A lone methionine, just past the turn between two helices, marked the site on the target, a plasmid stabilisation system protein from Neisseriaceae. Leucines, isoleucines and glutamates lined the helix leading up to it. The binder was a nanobody of 126 residues, numbered here sequentially and not by an antibody scheme.

Target sequence: MYKIQFDPFYELELEQILISIITDYTMDYAQKIVQQLDQTIVQLQTFPKMYAVYADVPLYRKFTVAQKYTVFYTVDDEEQVITIVHIFPSMRDLPSLLN

Starting nanobody: QVQLVETGGGLVQPGGSLRLSCTASGFTSNIISMRWVRQAPGKGLEWLSGILINFGLTTYADSVKGRFTISRDNAKNTLYLQMNSLQPDDTAVYFCAAKVLIREGSSRRGHLKDYWGQGTQVTVSS

Predicted complex (target, then binder):
């Protein structure tokens, strides 16, 4: 099974998203988003390549949670490590945020 | 009455370690995050580390990642900062801060209010 690492960018981005959800909606909804993230990330340990390569930056693969948040990750087959690199809300210019 | 009190500061030699504590009192269950911020002499505030309480999500500034560890004891309402490999440029007043969610009336939207402690001095000197 692959090991999961979290990039500091992802951690800071997730923090801001969760604070925004808690402030504008509810704690319960923030918890549901985290549950969906965790469930998907656990699946990646068995199926690291189940989501499509992101064509503009082929090192990255991506998935979406709640149809509102896009998560980018990388797969290192030699070390058997998945790195969760970014999470963004739906935005007009995702390619520029990945640079 | 809401209060944050920092303790554990002091004088330490370069390479040494300290653990800061921040005890929260008078808070409701609406604290959503806590953080450590420092101010070196003659400089602005520098955010160091944060924790999102209900998720256990911790974050760090690049300048302290790997040397500092944030943690919380929920039973004691106490936030900690373990500081290792201290250097003279870590000399500062260290503040604990909390974000509290405020909801008024029947509104579903809230707003955040910041609370700050008084600070504790850390001096790293040979």
């Amino acid at each position: 099974m692959y090991k999961i690492q979290f990039d500091p960018f992802y951690e800071l981005e997730l923090e801001q998203i969760l604070i925004s959800i808690i402030t504008d909606y509810t704690m319960d909804y923030a918890q549901k988003i985290v549950q969906q993230l965790d469930q998907t990330i656990v699946q990646l340990q068995t199926f690291p390549k189940m989501y499509a390569v992101y064509a503009d930056v082929p090192l990255y693969r991506k998935f979406t949670v709640a149809q509102k948040y896009t998560v980018f990750y990388t797969v290192d087959d030699e070390e058997q490590v998945i790195t969760i690199v970014h999470i963004f809300p739906s935005m007009r210019d995702l390619p520029s945020l990945l640079n | 009455q809401v209060q944050l009190v920092e303790t554990g500061g002091g004088l330490v030699q370069p390479g040494g370690s300290l653990r800061l504590s921040c005890t929260a009192s008078g808070f409701t269950s609406n604290i959503i995050s806590m953080r450590w911020v420092r101010q070196a002499p003659g400089k602005g505030l520098e955010w160091l580390s944060g924790i999102l309480i209900n998720f256990g999500l911790t974050t760090y500034a690049d300048s302290v990642k790997g040397r500092f560890t944030i943690s919380r004891d929920n039973a004691k309402n106490t936030l900690y900062l373990q500081m290792n490999s201290l250097q003279p440029d870590d000399t500062a007043v260290y503040f604990c801060a909390a974000k509290v969610l405020i909801r008024e009336g029947s509104s579903r939207r809230g707003h955040l209010k910041d609370y700050w402690g008084q600070g504790t001095q850390v001096t790293v000197s040979s």

All structures and binding effects here were model predictions, and experiments might show otherwise.

At the start, the binder's CDR2 loop lay across the helices, while CDR3 hydrogen-bonded to the target backbone near the turn. Each design added mutations to the baseline, meaning the best nanobody up to that point.

S33R replaced a CDR1 serine that had no consistent contact with the target. When modeled, it appeared to impair binding severely. No reliable pose emerged, so the contacts offered no explanation, though a long, charged side chain may have been hard to accommodate in this sequence.

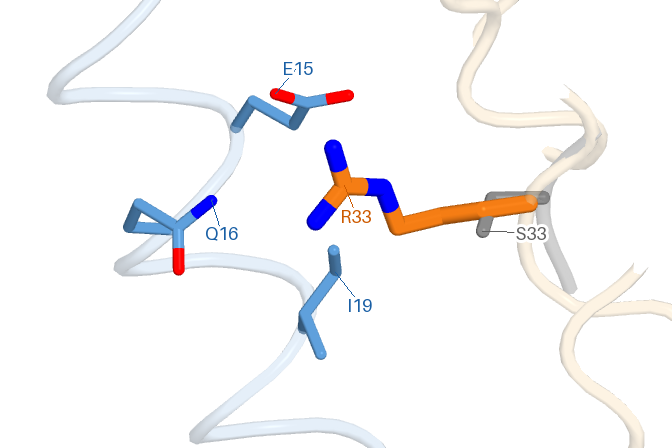
S33R overlaid on the baseline pose, with the old side chain in gray, the new one in orange and target E15, Q16 and I19 in blue. Throughout, dashed lines are the polar contacts of just the one model drawn; the text goes by what most predictions agree on, which may be fewer bonds.

G110A added a methyl group to a CDR3 glycine whose backbone hydrogen-bonded to that of target T23. Predicted binding went down, and the nanobody could not be placed with confidence. Glycine adopts backbone angles that other residues resist, and the loop may have benefited from that freedom.

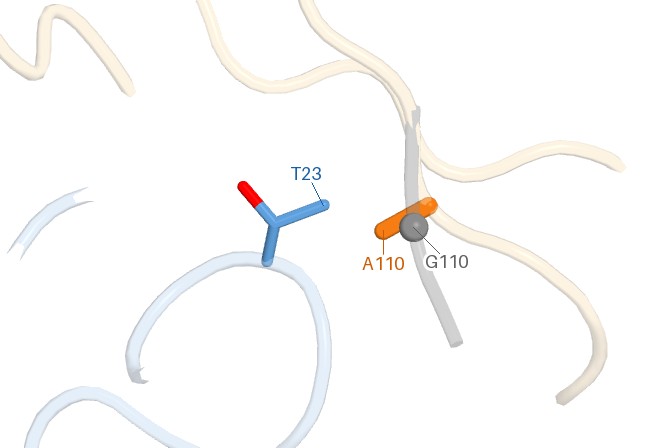
G110A beside target T23.

F55M changed the CDR2 phenylalanine that sat among target L18, M27, A30, Q31 and V34. The variant was predicted to bind far less strongly than the baseline, and its pose was uncertain. A flexible methionine probably filled the hydrophobic patch between the helices less well than a broad, rigid ring.

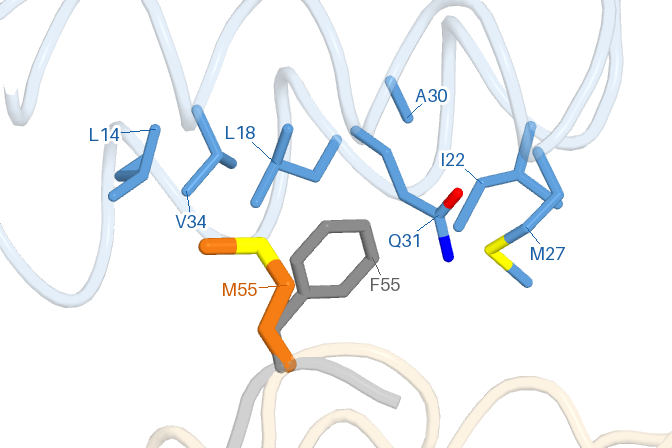
F55M overlaid on the baseline pose, among target L18, M27, A30, Q31 and V34.

M34E and H111Y came together. The binder's M34, in CDR1, had no regular target contact, and H111, in CDR3, only grazed target T23. In simulations of the complex, the variant was predicted to bind more favorably than the baseline, and both mutations were kept. E34 still had no regular partner, Y111 still grazed T23, and framework K65 lost its contact with target P8. These contacts did not explain the gain, and neither mutation could be credited alone.

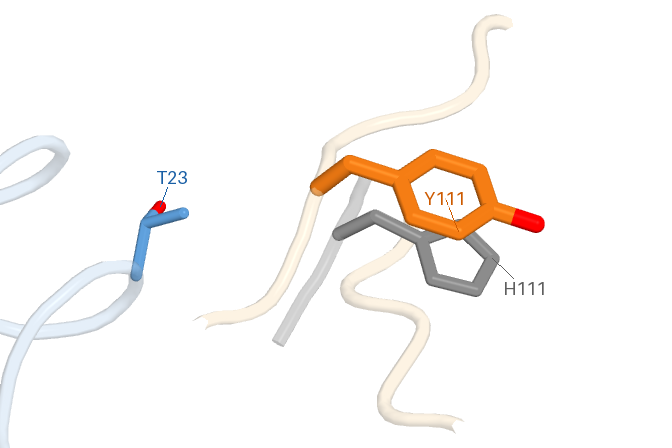
H111Y next to target T23.

K99D and L101I both fell in CDR3, where K99 made no lasting target contact and L101 rested against target T23. The modeled pair appeared to enhance binding and joined the baseline. I101 stayed against T23, and D99 found no lasting partner on the target. The charge reversal might have suited the acidic site, or the branched isoleucine might have steadied the loop, but their effects were not separated.

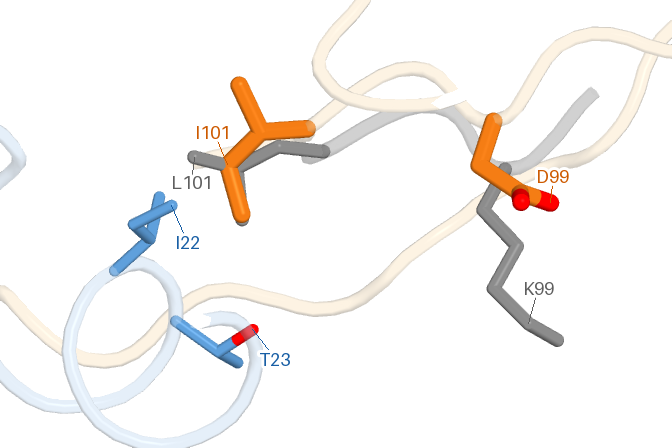
L101I and K99D with target I22 and T23.

N54L altered a CDR2 asparagine lying against target M27, while Y111R replaced the tyrosine that brushed target T23. With these mutations, computed binding fell. Both new side chains kept the old contacts, but binder F55 lost target M27 and binder L57 lost target E11. The cost may therefore have come from disturbing other parts of the interface.

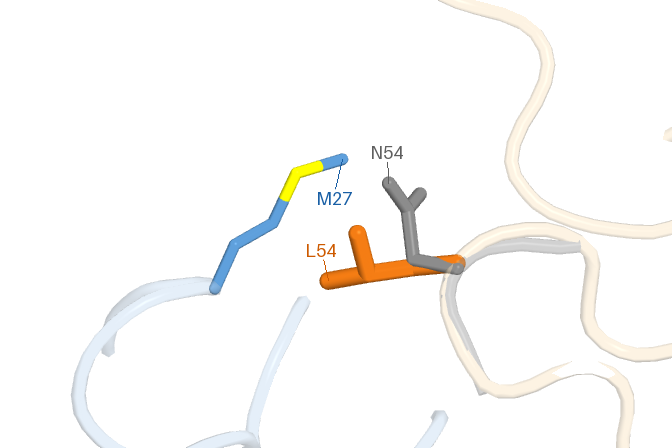
N54L beside target M27.

I101T put a smaller, polar residue in place of the CDR3 isoleucine resting on target T23. This design was predicted to bind less strongly than the baseline. T101 only skimmed target I22 and T23, and binder L57 lost touch with target E11. The position seemed to need enough hydrophobic bulk to reach the end of the helix, which both leucine and isoleucine had supplied.

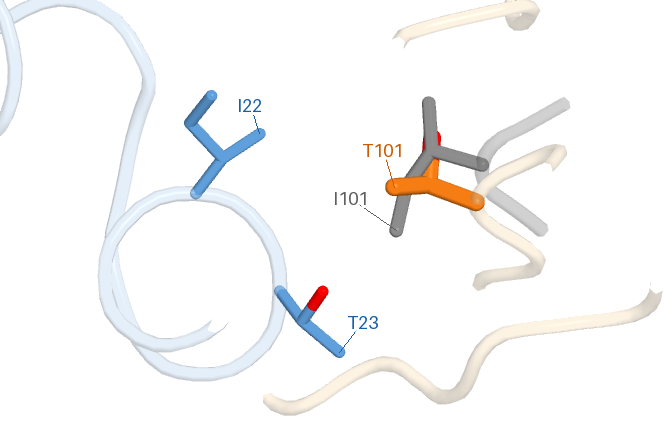
I101T near target I22 and T23.

T59R and R103E changed opposite ends of the interface. T59, in CDR2, had lain against target E11, L12 and E15, and R103, in CDR3, had hydrogen-bonded to the backbone of target I22 and T23. The variant was computed to bind far less favorably than the baseline and had no dependable pose. Glutamate cannot donate hydrogen bonds to backbone carbonyls as arginine does, which was one plausible cause. Crowding at position 59 was another.

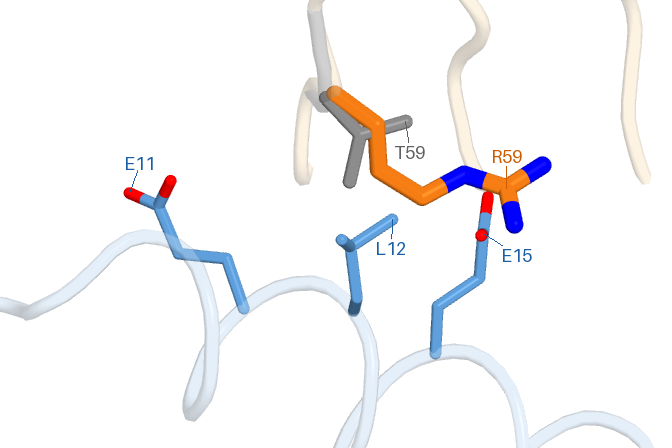
T59R overlaid on the baseline pose, with target E11, L12 and E15.

L57G removed the CDR2 side chain that spanned target E11, L14 and E15, and Y111M replaced the tyrosine at the edge of target T23. In the model, the pair appeared to weaken binding greatly, leaving the placement unresolved. Glycine would have given up the leucine's packing and loosened the backbone, although Y111M could also have contributed.

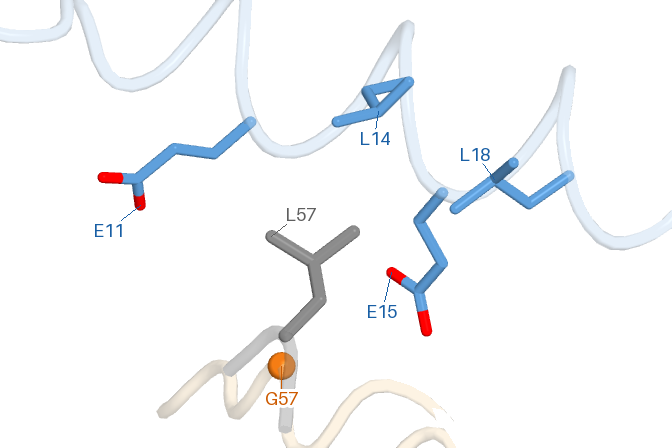
L57G facing target E11, L14, E15 and L18.

S33L and L52F enlarged two residues: the CDR1 serine, by then lightly touching target I19, and a CDR2 leucine seated on target L18. Predicted binding dropped sharply. L33 met I19, and F52 reached target E15, L18 and I19, but the nanobody shifted. Its L57 lost target E11 and E15, and its T59 lost target L12. Extra bulk in the middle of the interface may have levered the rest of CDR2 away.

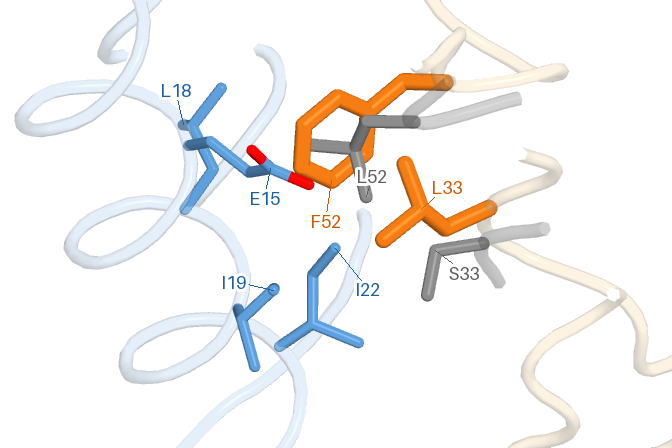
L52F and S33L with target E15, L18, I19 and I22.

L52I and L57M exchanged two CDR2 leucines for other hydrophobic residues. The first had contacted target L18, and the second target E11, L14 and E15. The variant was computed to bind much less strongly than the baseline. I52 touched target E15, L18 and I19, and M57 kept the leucine's partners, but binder F55 came away from L18. Side-chain shape seemed to matter here, although so modest a rearrangement only partly explained the loss.

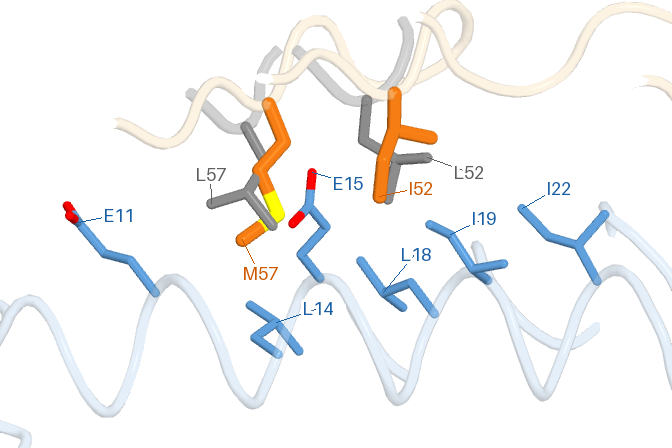
L57M and L52I along target E11, L14, E15, L18 and I19.

T59V removed the hydroxyl from the threonine next to target E11, L12 and E15, while L112F enlarged a CDR3 leucine in faint contact with target I19 and T23. Simulated binding was far less favorable than for the baseline, and no trustworthy pose was found. The hydroxyl may have suited its acidic surroundings, or the new ring may have lacked room.

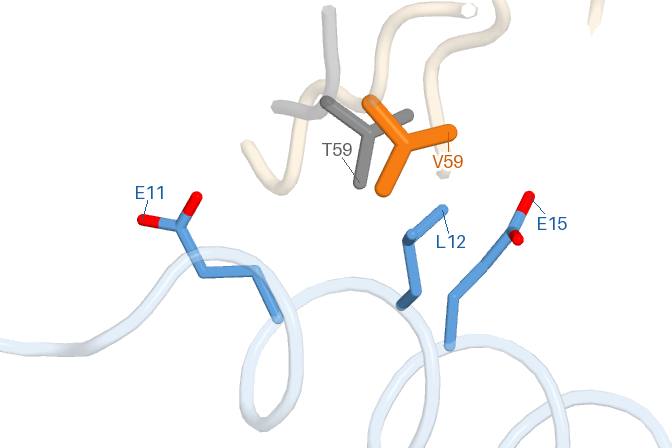
T59V beside target E11, L12 and E15.

L57K placed a positive charge where the CDR2 leucine had covered target E11, L14 and E15. Modeled alone, it appeared to impair binding heavily, and the complex had no well-defined arrangement. The leucine probably served to bury L14 and the carbon stems of the glutamates, a role that charge attraction did not seem to replace.

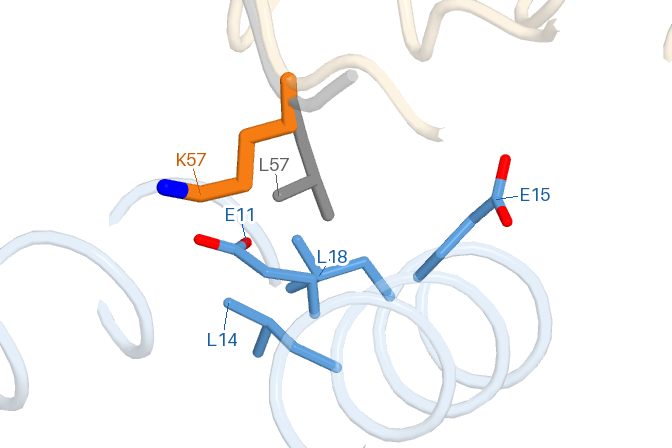
L57K with target E11, L14, E15 and L18.

S33R was tried again, on a baseline carrying M34E, K99D, L101I and H111Y, in which the serine just brushed target I19. Predicted binding went up, and this design became the baseline. The pose shifted and R33 formed a salt bridge with target E15, while binder R103 lost its hydrogen bond to the backbone of target T23. Since the same mutation had fared so badly in the starting nanobody, its value evidently depended on the intervening changes. They may have adjusted the loops or offset the added positive charge, but no design showed which of them mattered.

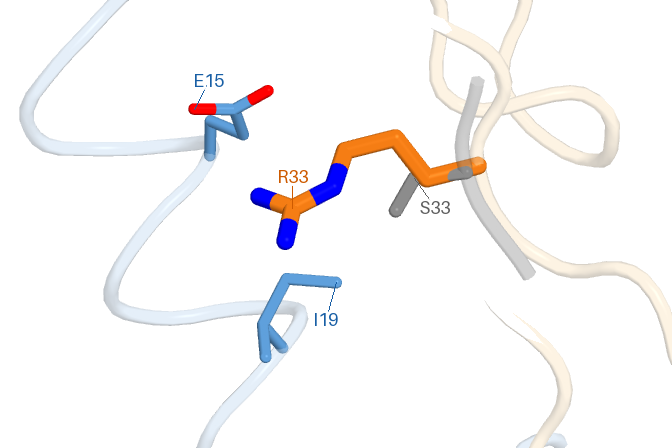
S33R near target E15 and I19.

I32W and R33H changed adjacent CDR1 residues, an isoleucine resting on target I19 and I22 and the arginine paired with target E15. The variant was predicted to bind far more weakly than the baseline and could not be positioned reliably. Histidine, shorter and mostly neutral, was unlikely to preserve the salt bridge, and tryptophan may have been too large.

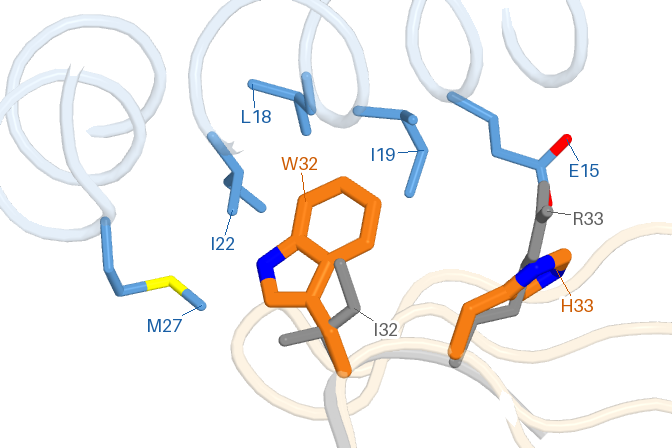
I32W and R33H overlaid on the baseline pose, with target E15, L18, I19, I22 and M27.

F55M was next combined with L57R. The phenylalanine had contacted target L18, M27, A30, Q31 and V34, and the leucine target E11, L14 and E15. In simulations, the variant was predicted to bind much less favorably than the baseline. In a shifted pose, M55 retained the ring's partners, and R57 touched L14 and formed a salt bridge with E11. Binder R33 also gained contact with target I19, R103 regained its bond to the target T23 backbone, and R109 formed a salt bridge with target D24. These additions did not explain the loss. Exposed salt bridges may simply have been a poor trade for snug hydrophobic packing, consistent with F55M and L57K individually.

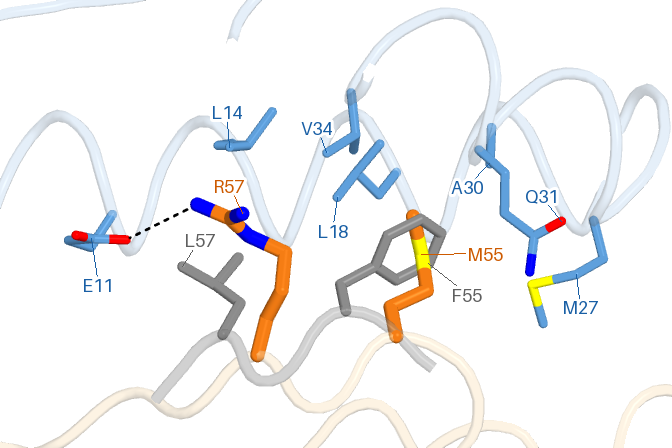
F55M and L57R among target E11, L14, L18, M27, A30, Q31 and V34.

I32L reshaped the side chain lying on target I19 and I22, and G110Y put a ring on the glycine bonded to the backbone of target T23. Computed binding fell steeply. The nanobody moved, L32 held only I22, and binder R33 picked up I19. Y110 kept the backbone bond and also leaned on T23, so preserving that bond was not enough. Strain in CDR3 or a poorer fit in CDR1 could have been responsible.

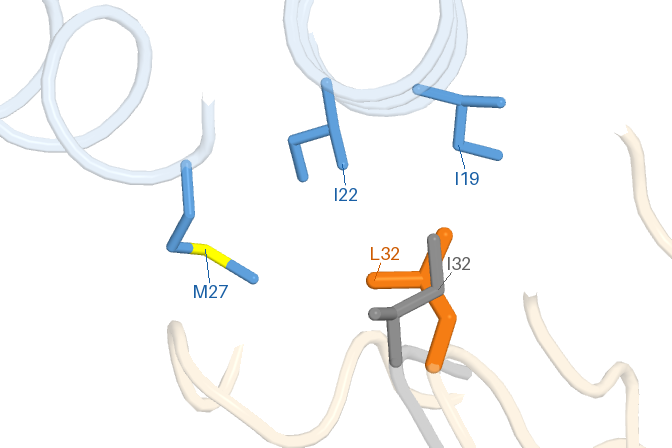
I32L beside target I19, I22 and M27.

I32L was also paired with G110I, again replacing the isoleucine on target I19 and I22 and the glycine bonded to target T23. This variant was predicted to bind far less strongly than the baseline, with no credible pose. A branched residue at 110 would have restricted the backbone, in keeping with the result for G110A, but I32L was never tested alone.

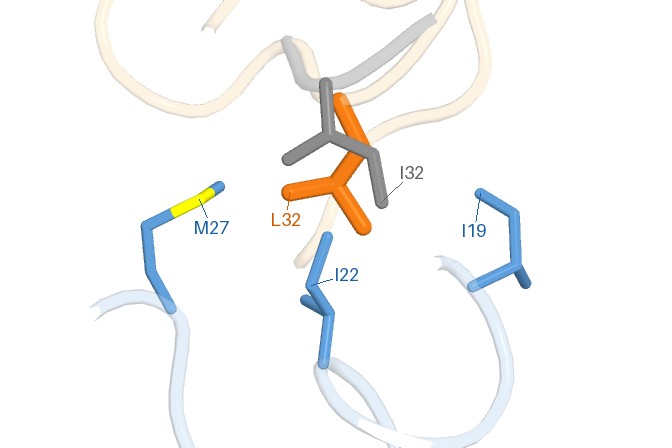
I32L overlaid on the baseline pose, with target I19, I22 and M27.

The best design overall carried S33R, M34E, K99D, L101I and H111Y. It was predicted to bind far better than the starting nanobody, and its interface was modeled with confidence.

Final nanobody: QVQLVETGGGLVQPGGSLRLSCTASGFTSNIIRERWVRQAPGKGLEWLSGILINFGLTTYADSVKGRFTISRDNAKNTLYLQMNSLQPDDTAVYFCAADVIIREGSSRRGYLKDYWGQGTQVTVSS

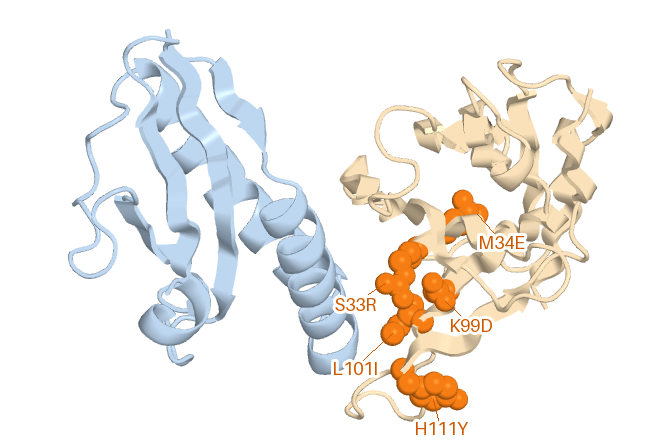
The whole final complex, with the target in pale blue, the binder in pale orange and the side chains that differ from the start as orange spheres.

The predictions favored a binder with a closely fitted hydrophobic center in CDR2: an aromatic F55 between the target helices, leucines at 52 and 57 along the first helix, and a small, polar T59 beside the glutamates. Binder I32, I101 and L112 extended the packing over target I19, I22 and T23. Around this center, the favored design used R103 and a glycine at 110 to hydrogen-bond to the target backbone, and R33 and K65 to form salt bridges with target E15 and E11, respectively. Single mutations supported the choices at binder positions 33, 55, 57, 101 and 110, while the rest depended on paired mutations or modeled contacts alone.

Arginine at 33 was favored only once the other retained mutations were present. The predictions disfavored replacing the ring at 55 with methionine, putting a positive charge at 57, making 101 smaller and polar, or giving 110 a side chain. Less certainly, they argued against reversing the charge at 103 and against bulky aromatics at 32, 52 and 112.